# Fitting a nanobody to a helical face of songbird S100

The site on this S100 protein from Passeriformes is a mostly helical surface where greasy side chains lie close to lysines, an arginine and an aspartate. A binder has to cover the nonpolar surface without burying those charges unpaired. Every structure and binding effect described here is a computational prediction, not a measurement.

Target: MPTETERCIESLLAVFQRYAGREGSSVTLSKREFRAFMDTELAAFTKNQKDPGVVDRMMKKLDMNSDGQLDFQEFLNLIGGIAVACHDSLILKSPNP

Starting nanobody: QVQLVESGGGLVQPGGSLRLSCAASGFSLDDYSLSWVRQAPGEGFEWVSSINFFDIVTDGDSAKGRFTTSRDDAKNTLYLQMSNLQPEDTGVYYCATRERPGGRLLLSSWGQGTQVTVSS

Co-folded model of the target and the binder:
Amino acid sequence: MPTETERCIESLLAVFQRYAGREGSSVTLSKREFRAFMDTELAAFTKNQKDPGVVDRMMKKLDMNSDGQLDFQEFLNLIGGIAVACHDSLILKSPNP
Amino acid sequence: QVQLVESGGGLVQPGGSLRLSCAASGFSLDDYSLSWVRQAPGEGFEWVSSINFFDIVTDGDSAKGRFTTSRDDAKNTLYLQMSNLQPEDTGVYYCATRERPGGRLLLSSWGQGTQVTVSS
Repeated sequence: MPTETERCIESLLAVFQRYAGREGSSVTLSKREFRAFMDTELAAFTKNQKDPGVVDRMMKKLDMNSDGQLDFQEFLNLIGGIAVACHDSLILKSPNP
Repeated sequence: QVQLVESGGGLVQPGGSLRLSCAASGFSLDDYSLSWVRQAPGEGFEWVSSINFFDIVTDGDSAKGRFTTSRDDAKNTLYLQMSNLQPEDTGVYYCATRERPGGRLLLSSWGQGTQVTVSS
């Protein structure tokens, strides 16, 4: 049986594939697919960003080869950045003696 | 070494707006988050917001709904746009970084701060 961590990895892959399969290449996310992912799967987080251009700038910073597509590695870089930001915010809200 | 210099503070009436700047040098934003922290007279430090390389912003309770955090990569500068300021927002506003990647101190390098005064 898969462990909880293995399930988390499988879920991330499944989400990526669900959005990447909508148009063009099924192994990368287009800008449209990435925006749909952000607005649907990370809606609360995206709402908190308040800058309407933030998704476009995230895409530009993640797209290492500048082809307008995100592969799975680039997608995971974003997920990692979000996870670290969330973890840091929990620490910063709790006073550090 | 990381250096941080805040500016843009001043005296403002309730309901007013200010834009604070924090000029960063000595590091690439790729490896750090930048944070705004404030201290009211006679109080401890309160975390206001943070932003990282991907423009991922996290807000403390005081920032939600009124303050917008952004950065300009070309200028390596962090901004805090404050609106609808109230007397309880009075204090010294600092920018600070997380210690370099791998460090255990969450906020280790601080600027000298900029004073914001909201008079009723």

Numbering runs sequentially along each chain rather than following an antibody scheme. Substitutions are always in the nanobody, and each round is compared with the parent, the best design up to that point.

## Round 1: S33W, I56D, R98S

With S33W, I56D and R98S, the design comes out far behind in the prediction and has no reliable binding pose. In the parent, CDR2's I56 rests against target F45 and I82, CDR3's R98 forms a salt bridge with target D88, and CDR1's S33 only grazes that aspartate. Charge on a greasy patch, a missing ion pair and added bulk could each contribute.

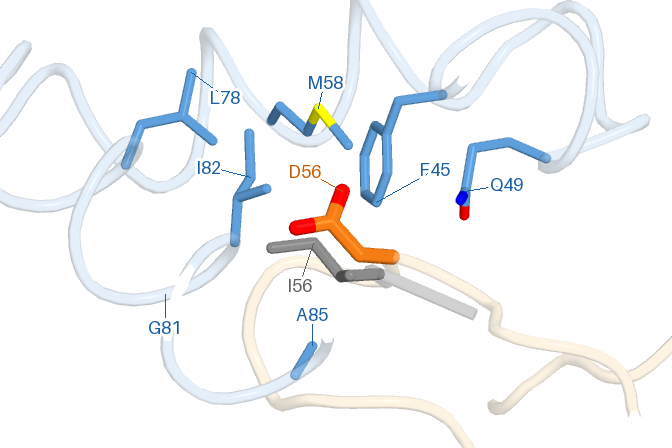
I56D overlaid on the parent's pose near target F45 and I82, with the old side chain gray, the new one orange and target residues blue. Here and below, any dashes link polar atoms that lie close in one sampled model; the text counts only contacts that most of the models share.

## Round 2: S33H, V57N, R98K

The modelled interaction gets much weaker with S33H, V57N and R98K, and the pose becomes uncertain. V57 hydrogen-bonds to target Q49 through its backbone, which asparagine also has. Lysine keeps R98's charge but not its geometry, while histidine enlarges position 33. The cause cannot be singled out.

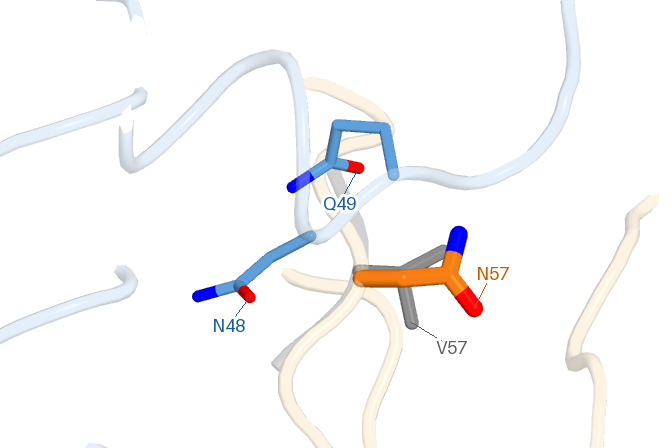
V57N overlaid on the parent's pose beside target N48 and Q49.

## Round 3: D30G, F53E, L106E

D30G, F53E and L106E together come out behind in the prediction, without a dependable pose. The parent's D30 has no steady contact, F53 lies against target K61 and hydrogen-bonds to it through the backbone, and CDR3's L106 touches target D88, I91 and L92. Two hydrophobic contact residues turn acidic at once, so their effects are entangled.

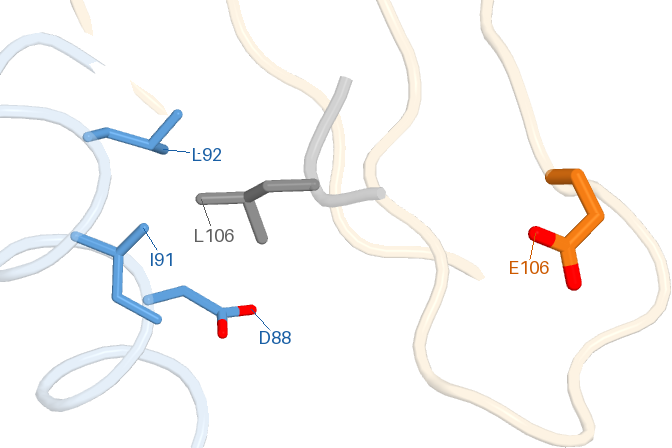
L106E overlaid on the parent's pose near target D88, I91 and L92.

## Round 4: S50G, I56V, L106F

Combining S50G, I56V and L106F makes the modelled interaction much weaker, leaving no trustworthy pose. S50 only brushes target L92 in the parent. The other two substitutions stay hydrophobic but shorten position 56 and enlarge position 106, so shape may matter, as may glycine's added flexibility.

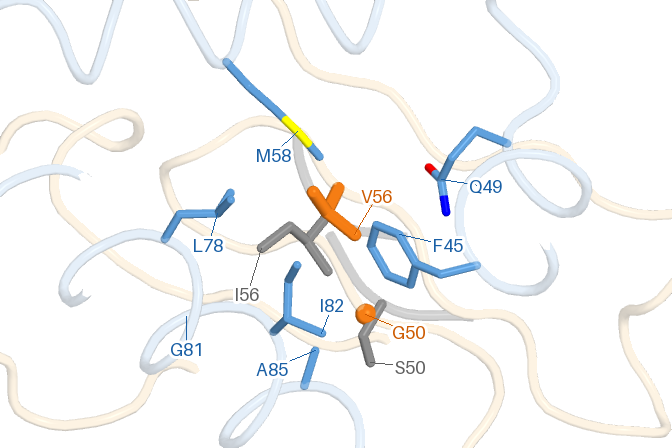
I56V and S50G, shown with target residues including F45, I82 and A85.

## Round 5: L106E

L106E alone comes out behind in the prediction, with the pose unresolved. It puts a carboxylate where leucine met target I91 and L92, next to the negative target D88. Lost hydrophobic contact and repulsion are both plausible, and this substitution could account for round 3 by itself.

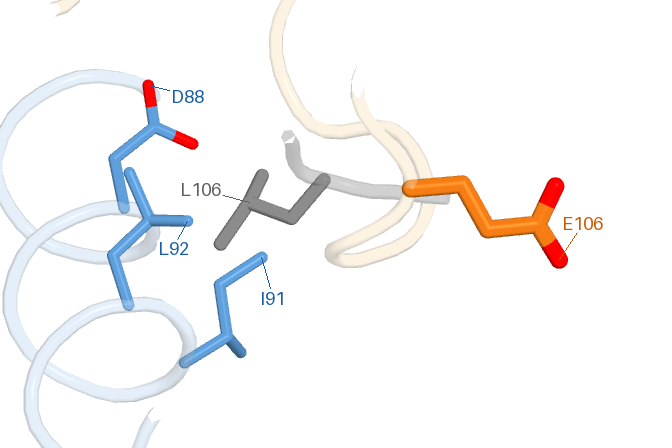
L106E with target D88, I91 and L92.

## Round 6: R98Y, L106F, L107R

R98Y, L106F and L107R put the design far behind in the prediction, and no convincing pose emerges. Tyrosine cannot replace the salt bridge to target D88, phenylalanine reshapes position 106, and arginine brings charge where L107 leaned on target L92. Any of these CDR3 changes might be costly.

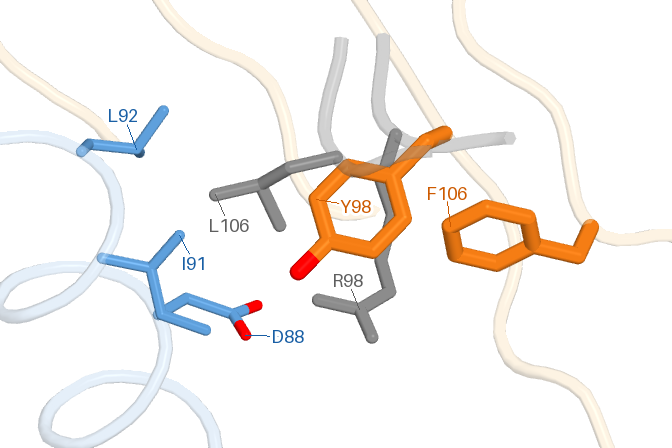
L106F and R98Y overlaid on the parent's pose near target D88, I91 and L92.

## Round 7: S35L, I56K, D59E

With S35L, I56K and D59E, the modelled interaction weakens greatly and the pose is unreliable. The parent's S35 hardly reaches target L92, and D59 has no lasting contact. Lysine facing target F45 and I82 is the natural suspect, though it is not tested alone.

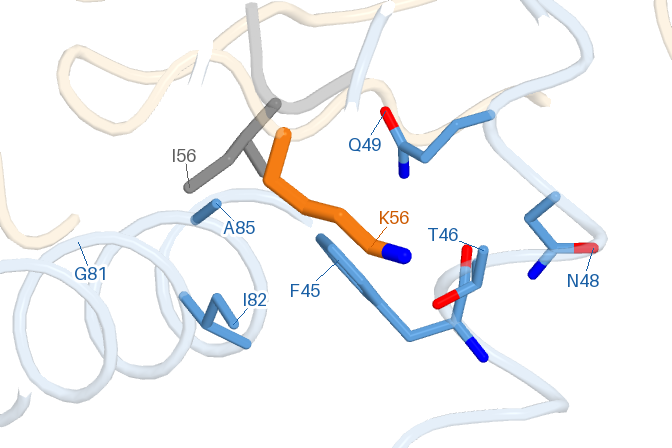
I56K overlaid on the parent's pose near target F45, Q49 and I82.

## Round 8: L107V

L107V by itself comes out far behind in the prediction, with no dependable pose. Leucine here contacts target L92. Valine is shorter and branches nearer the backbone, so it may fall short of that partner or disturb CDR3.

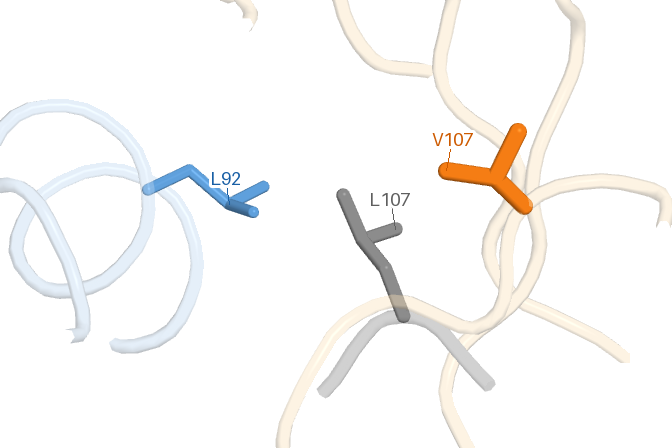
L107V overlaid on the parent's pose beside target L92.

## Round 9: L106G

The modelled interaction gets weaker with L106G, and the pose is uncertain. Glycine removes the side chain that touched target D88, I91 and L92 and may loosen the loop. Since both glycine and glutamate fall behind, losing leucine is probably the shared problem.

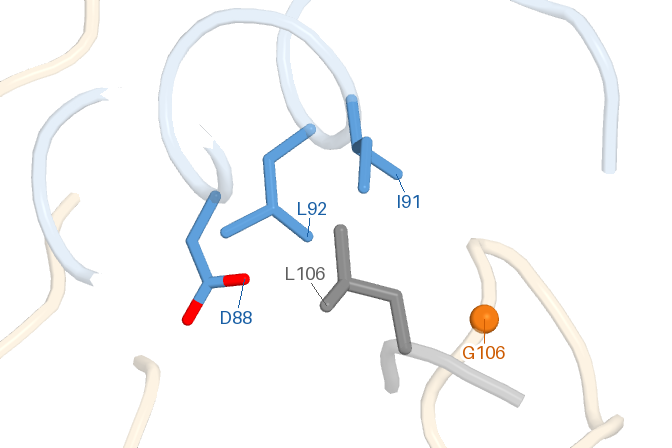
L106G with target D88, I91 and L92.

## Round 10: F54L

F54L comes out about level in the prediction, so the parent stays. In CDR2, phenylalanine touches target K61, L62, N77 and G81, whereas leucine touches target L62 and L78. The nanobody's I56 also picks up target M58. One set of nonpolar contacts seems to compensate for the other.

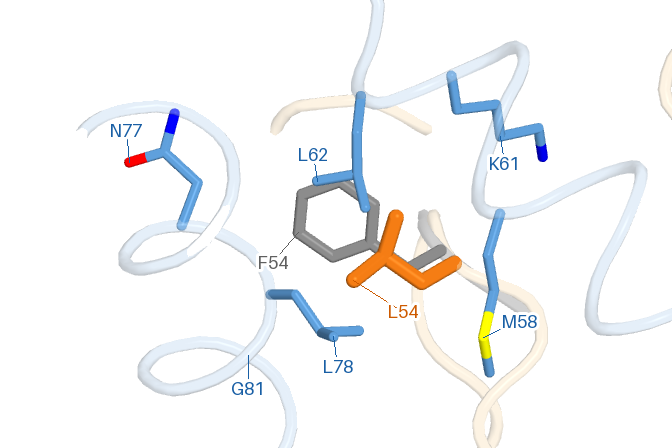
F54L among target K61, L62, N77, L78 and G81.

## Round 11: F54P

F54P comes out ahead in the prediction and becomes the parent. Proline keeps the contacts with target K61 and L62 and trades target N77 and G81 for M58 and L78. The nanobody's D30 gains a salt bridge to target K61, while F53 loses its backbone hydrogen bond to that lysine but reaches target L62. The rigid ring may settle CDR2 differently against the hydrophobic patch.

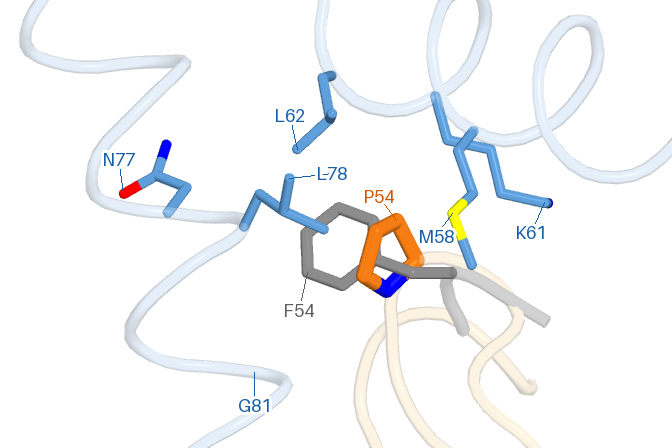
F54P among target M58, K61, L62 and L78.

## Round 12: T58D, L106F, L107R

Adding T58D, L106F and L107R makes the modelled interaction much weaker, with no credible pose. In this parent, T58 sits against target A85 and L107 against target L92, while L106 has no steady contact. Two charges replace residues facing nonpolar partners, which may explain the drop.

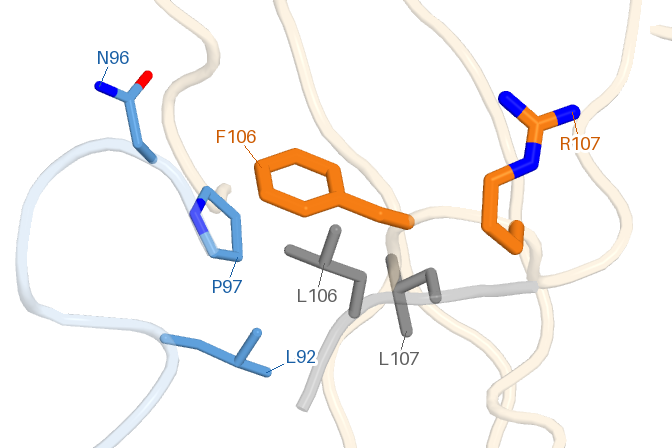
L106F and L107R near target L92, N96 and P97.

## Round 13: F53L, L105K, L107M

F53L, L105K and L107M leave the design far behind in the prediction and its pose in doubt. The parent's F53 covers target K61 and L62, L107 meets target L92, and L105 has no stable contact. Both contact positions stay hydrophobic, so the contacts offer no clear explanation.

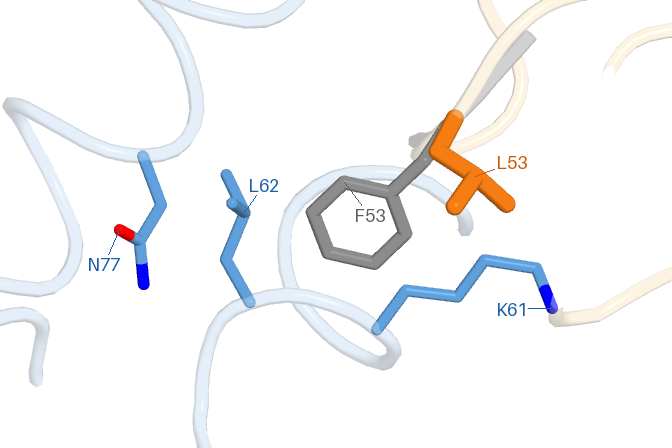
F53L beside target K61, L62 and N77.

## Round 14: D30S, I56S, L105D

The modelled interaction gets weaker with D30S, I56S and L105D. S30 gives up the salt bridge to target K61, and S56 keeps target F45 but loses G81 and I82. Position 105 makes no steady contact either way. The nanobody's N52 exchanges its hydrogen bond to the backbone of target G81 for contact with target A85, and F53 shifts from target K61 to N77. The lost ion pair and reduced packing probably both matter.

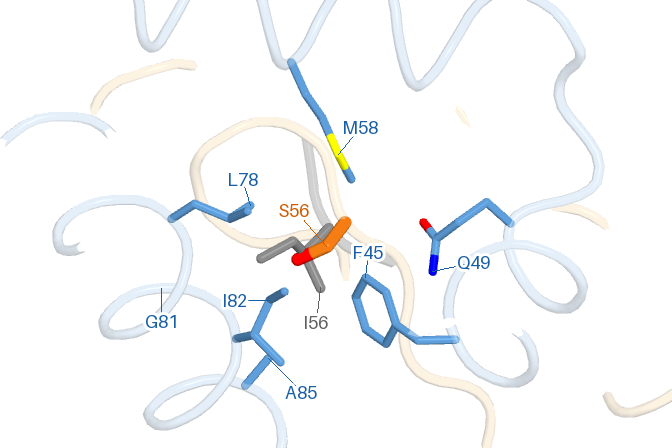
I56S near target F45, G81 and I82.

## Round 15: P54R, I56P, L106R

With P54R, I56P and L106R, the design falls far behind in the prediction and lacks a reliable pose. Arginine brings positive charge where P54 nestles against target M58, K61, L62 and L78. Proline replaces the isoleucine touching target F45, G81 and I82. L106 has no steady contact in this parent, so CDR2 is the likelier source of trouble.

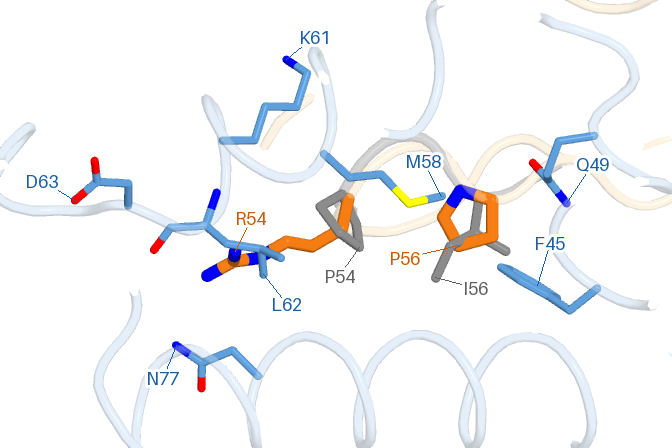
P54R and I56P overlaid on the parent's pose near target F45, M58, K61 and L62.

## Round 16: D30F, I56L, R98Q

D30F, I56L and R98Q come out behind in the prediction. F30 replaces the salt bridge to target K61 with packing and a backbone hydrogen bond, and framework D73 loses its bridge to the same lysine. Q98 only skims target D88 and L92. L56 still meets target F45 and I82, trading G81 for M58. New hydrogen bonds from V57 and D59 to target N48 apparently do not offset the lost ion pairs.

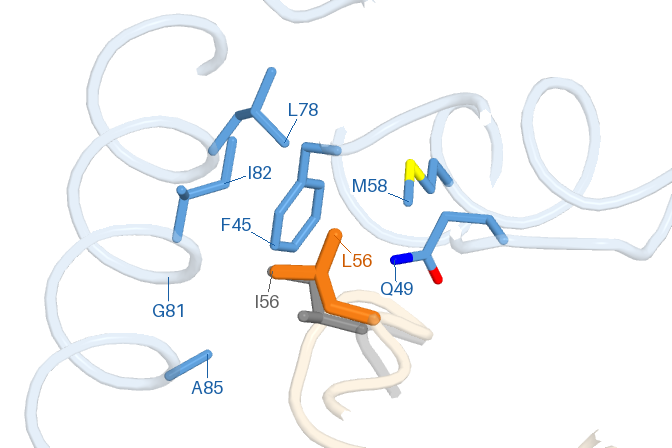
I56L near target F45, M58 and I82.

## Round 17: F53E, P54F, D55E

The modelled interaction gets much stronger with F53E, P54F and D55E, and this design becomes the parent. E53 gives up packing on target K61 and L62 but makes a backbone hydrogen bond to K61, as D30 now does too. The restored F54 touches target K61, L62, L78 and G81. E55 keeps the salt bridge to target R57 and rests on target V54 instead of K61.

Elsewhere, T58 gains target S89, I56 loses target G81, and V57 loses its hydrogen bond to target Q49. More negative charge beside a basic patch plausibly helps, but no single substitution can take the credit.

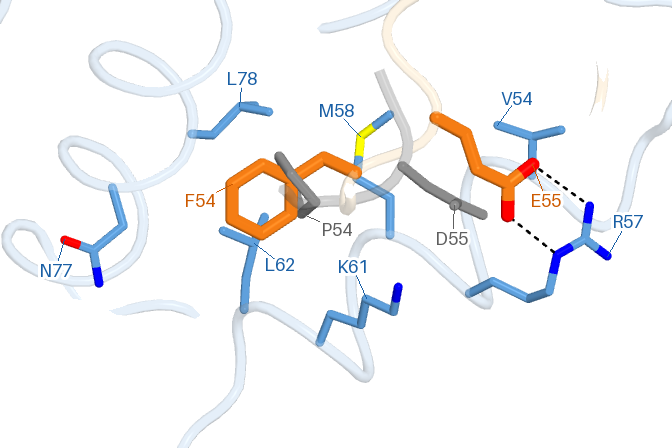
P54F and D55E near target V54, R57, K61, L62 and L78.

## Round 18: I56Q

I56Q alone comes out far behind in the prediction, with no trustworthy pose. A polar amide replaces the branched hydrocarbon against target F45 and I82, suggesting that this spot needs a nonpolar side chain.

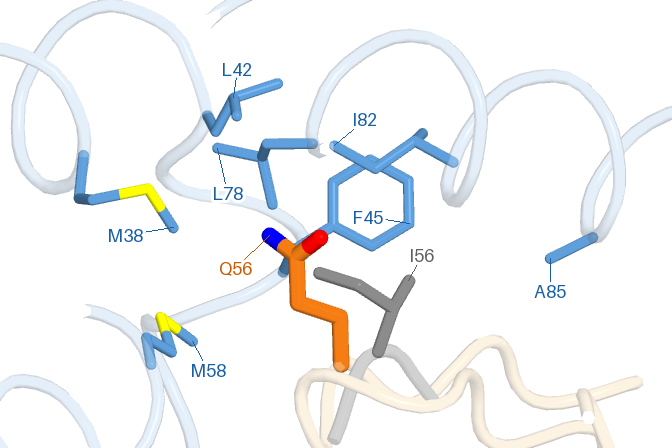
I56Q near target F45, M58, L78 and I82.

## What this target wants

The best design overall comes from round 17 and differs from the start only by F53E and D55E. It is far ahead of the start in the prediction, and its modelled interface is moderately confident.

Final nanobody: QVQLVESGGGLVQPGGSLRLSCAASGFSLDDYSLSWVRQAPGEGFEWVSSINEFEIVTDGDSAKGRFTTSRDDAKNTLYLQMSNLQPEDTGVYYCATRERPGGRLLLSSWGQGTQVTVSS

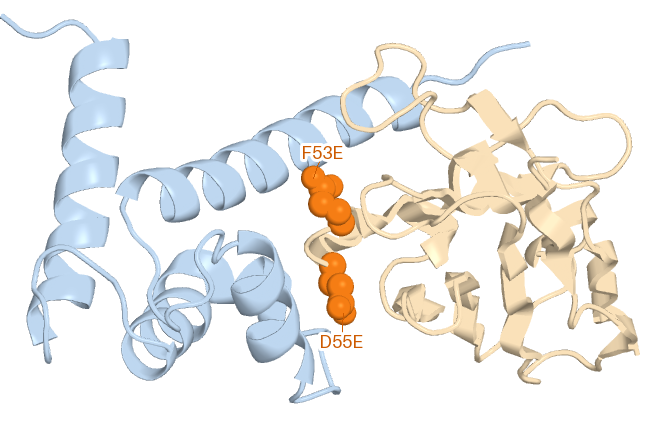
The final complex, with the target pale blue, the nanobody pale orange and side chains that differ from the start as orange spheres.

The predictions favor two hydrophobic anchors. In CDR2, I56 meets target F45 and I82, and a nonpolar residue at 54 covers target L62 and L78. Phenylalanine, leucine and proline are all tolerated at 54. In CDR3, L106 and L107 gather around target L92, joined by framework W47.

Around these anchors, the predictions favor complementary charge: E55 with target R57, D30 and D73 with target K61, E53 nearby, and R98 with target D88. Every design replacing R98 falls behind, though always with other substitutions present.

The clearest things to avoid, each computed singly, are a polar amide at 56, glutamate or glycine at 106, and even the modest shortening of L107 to valine.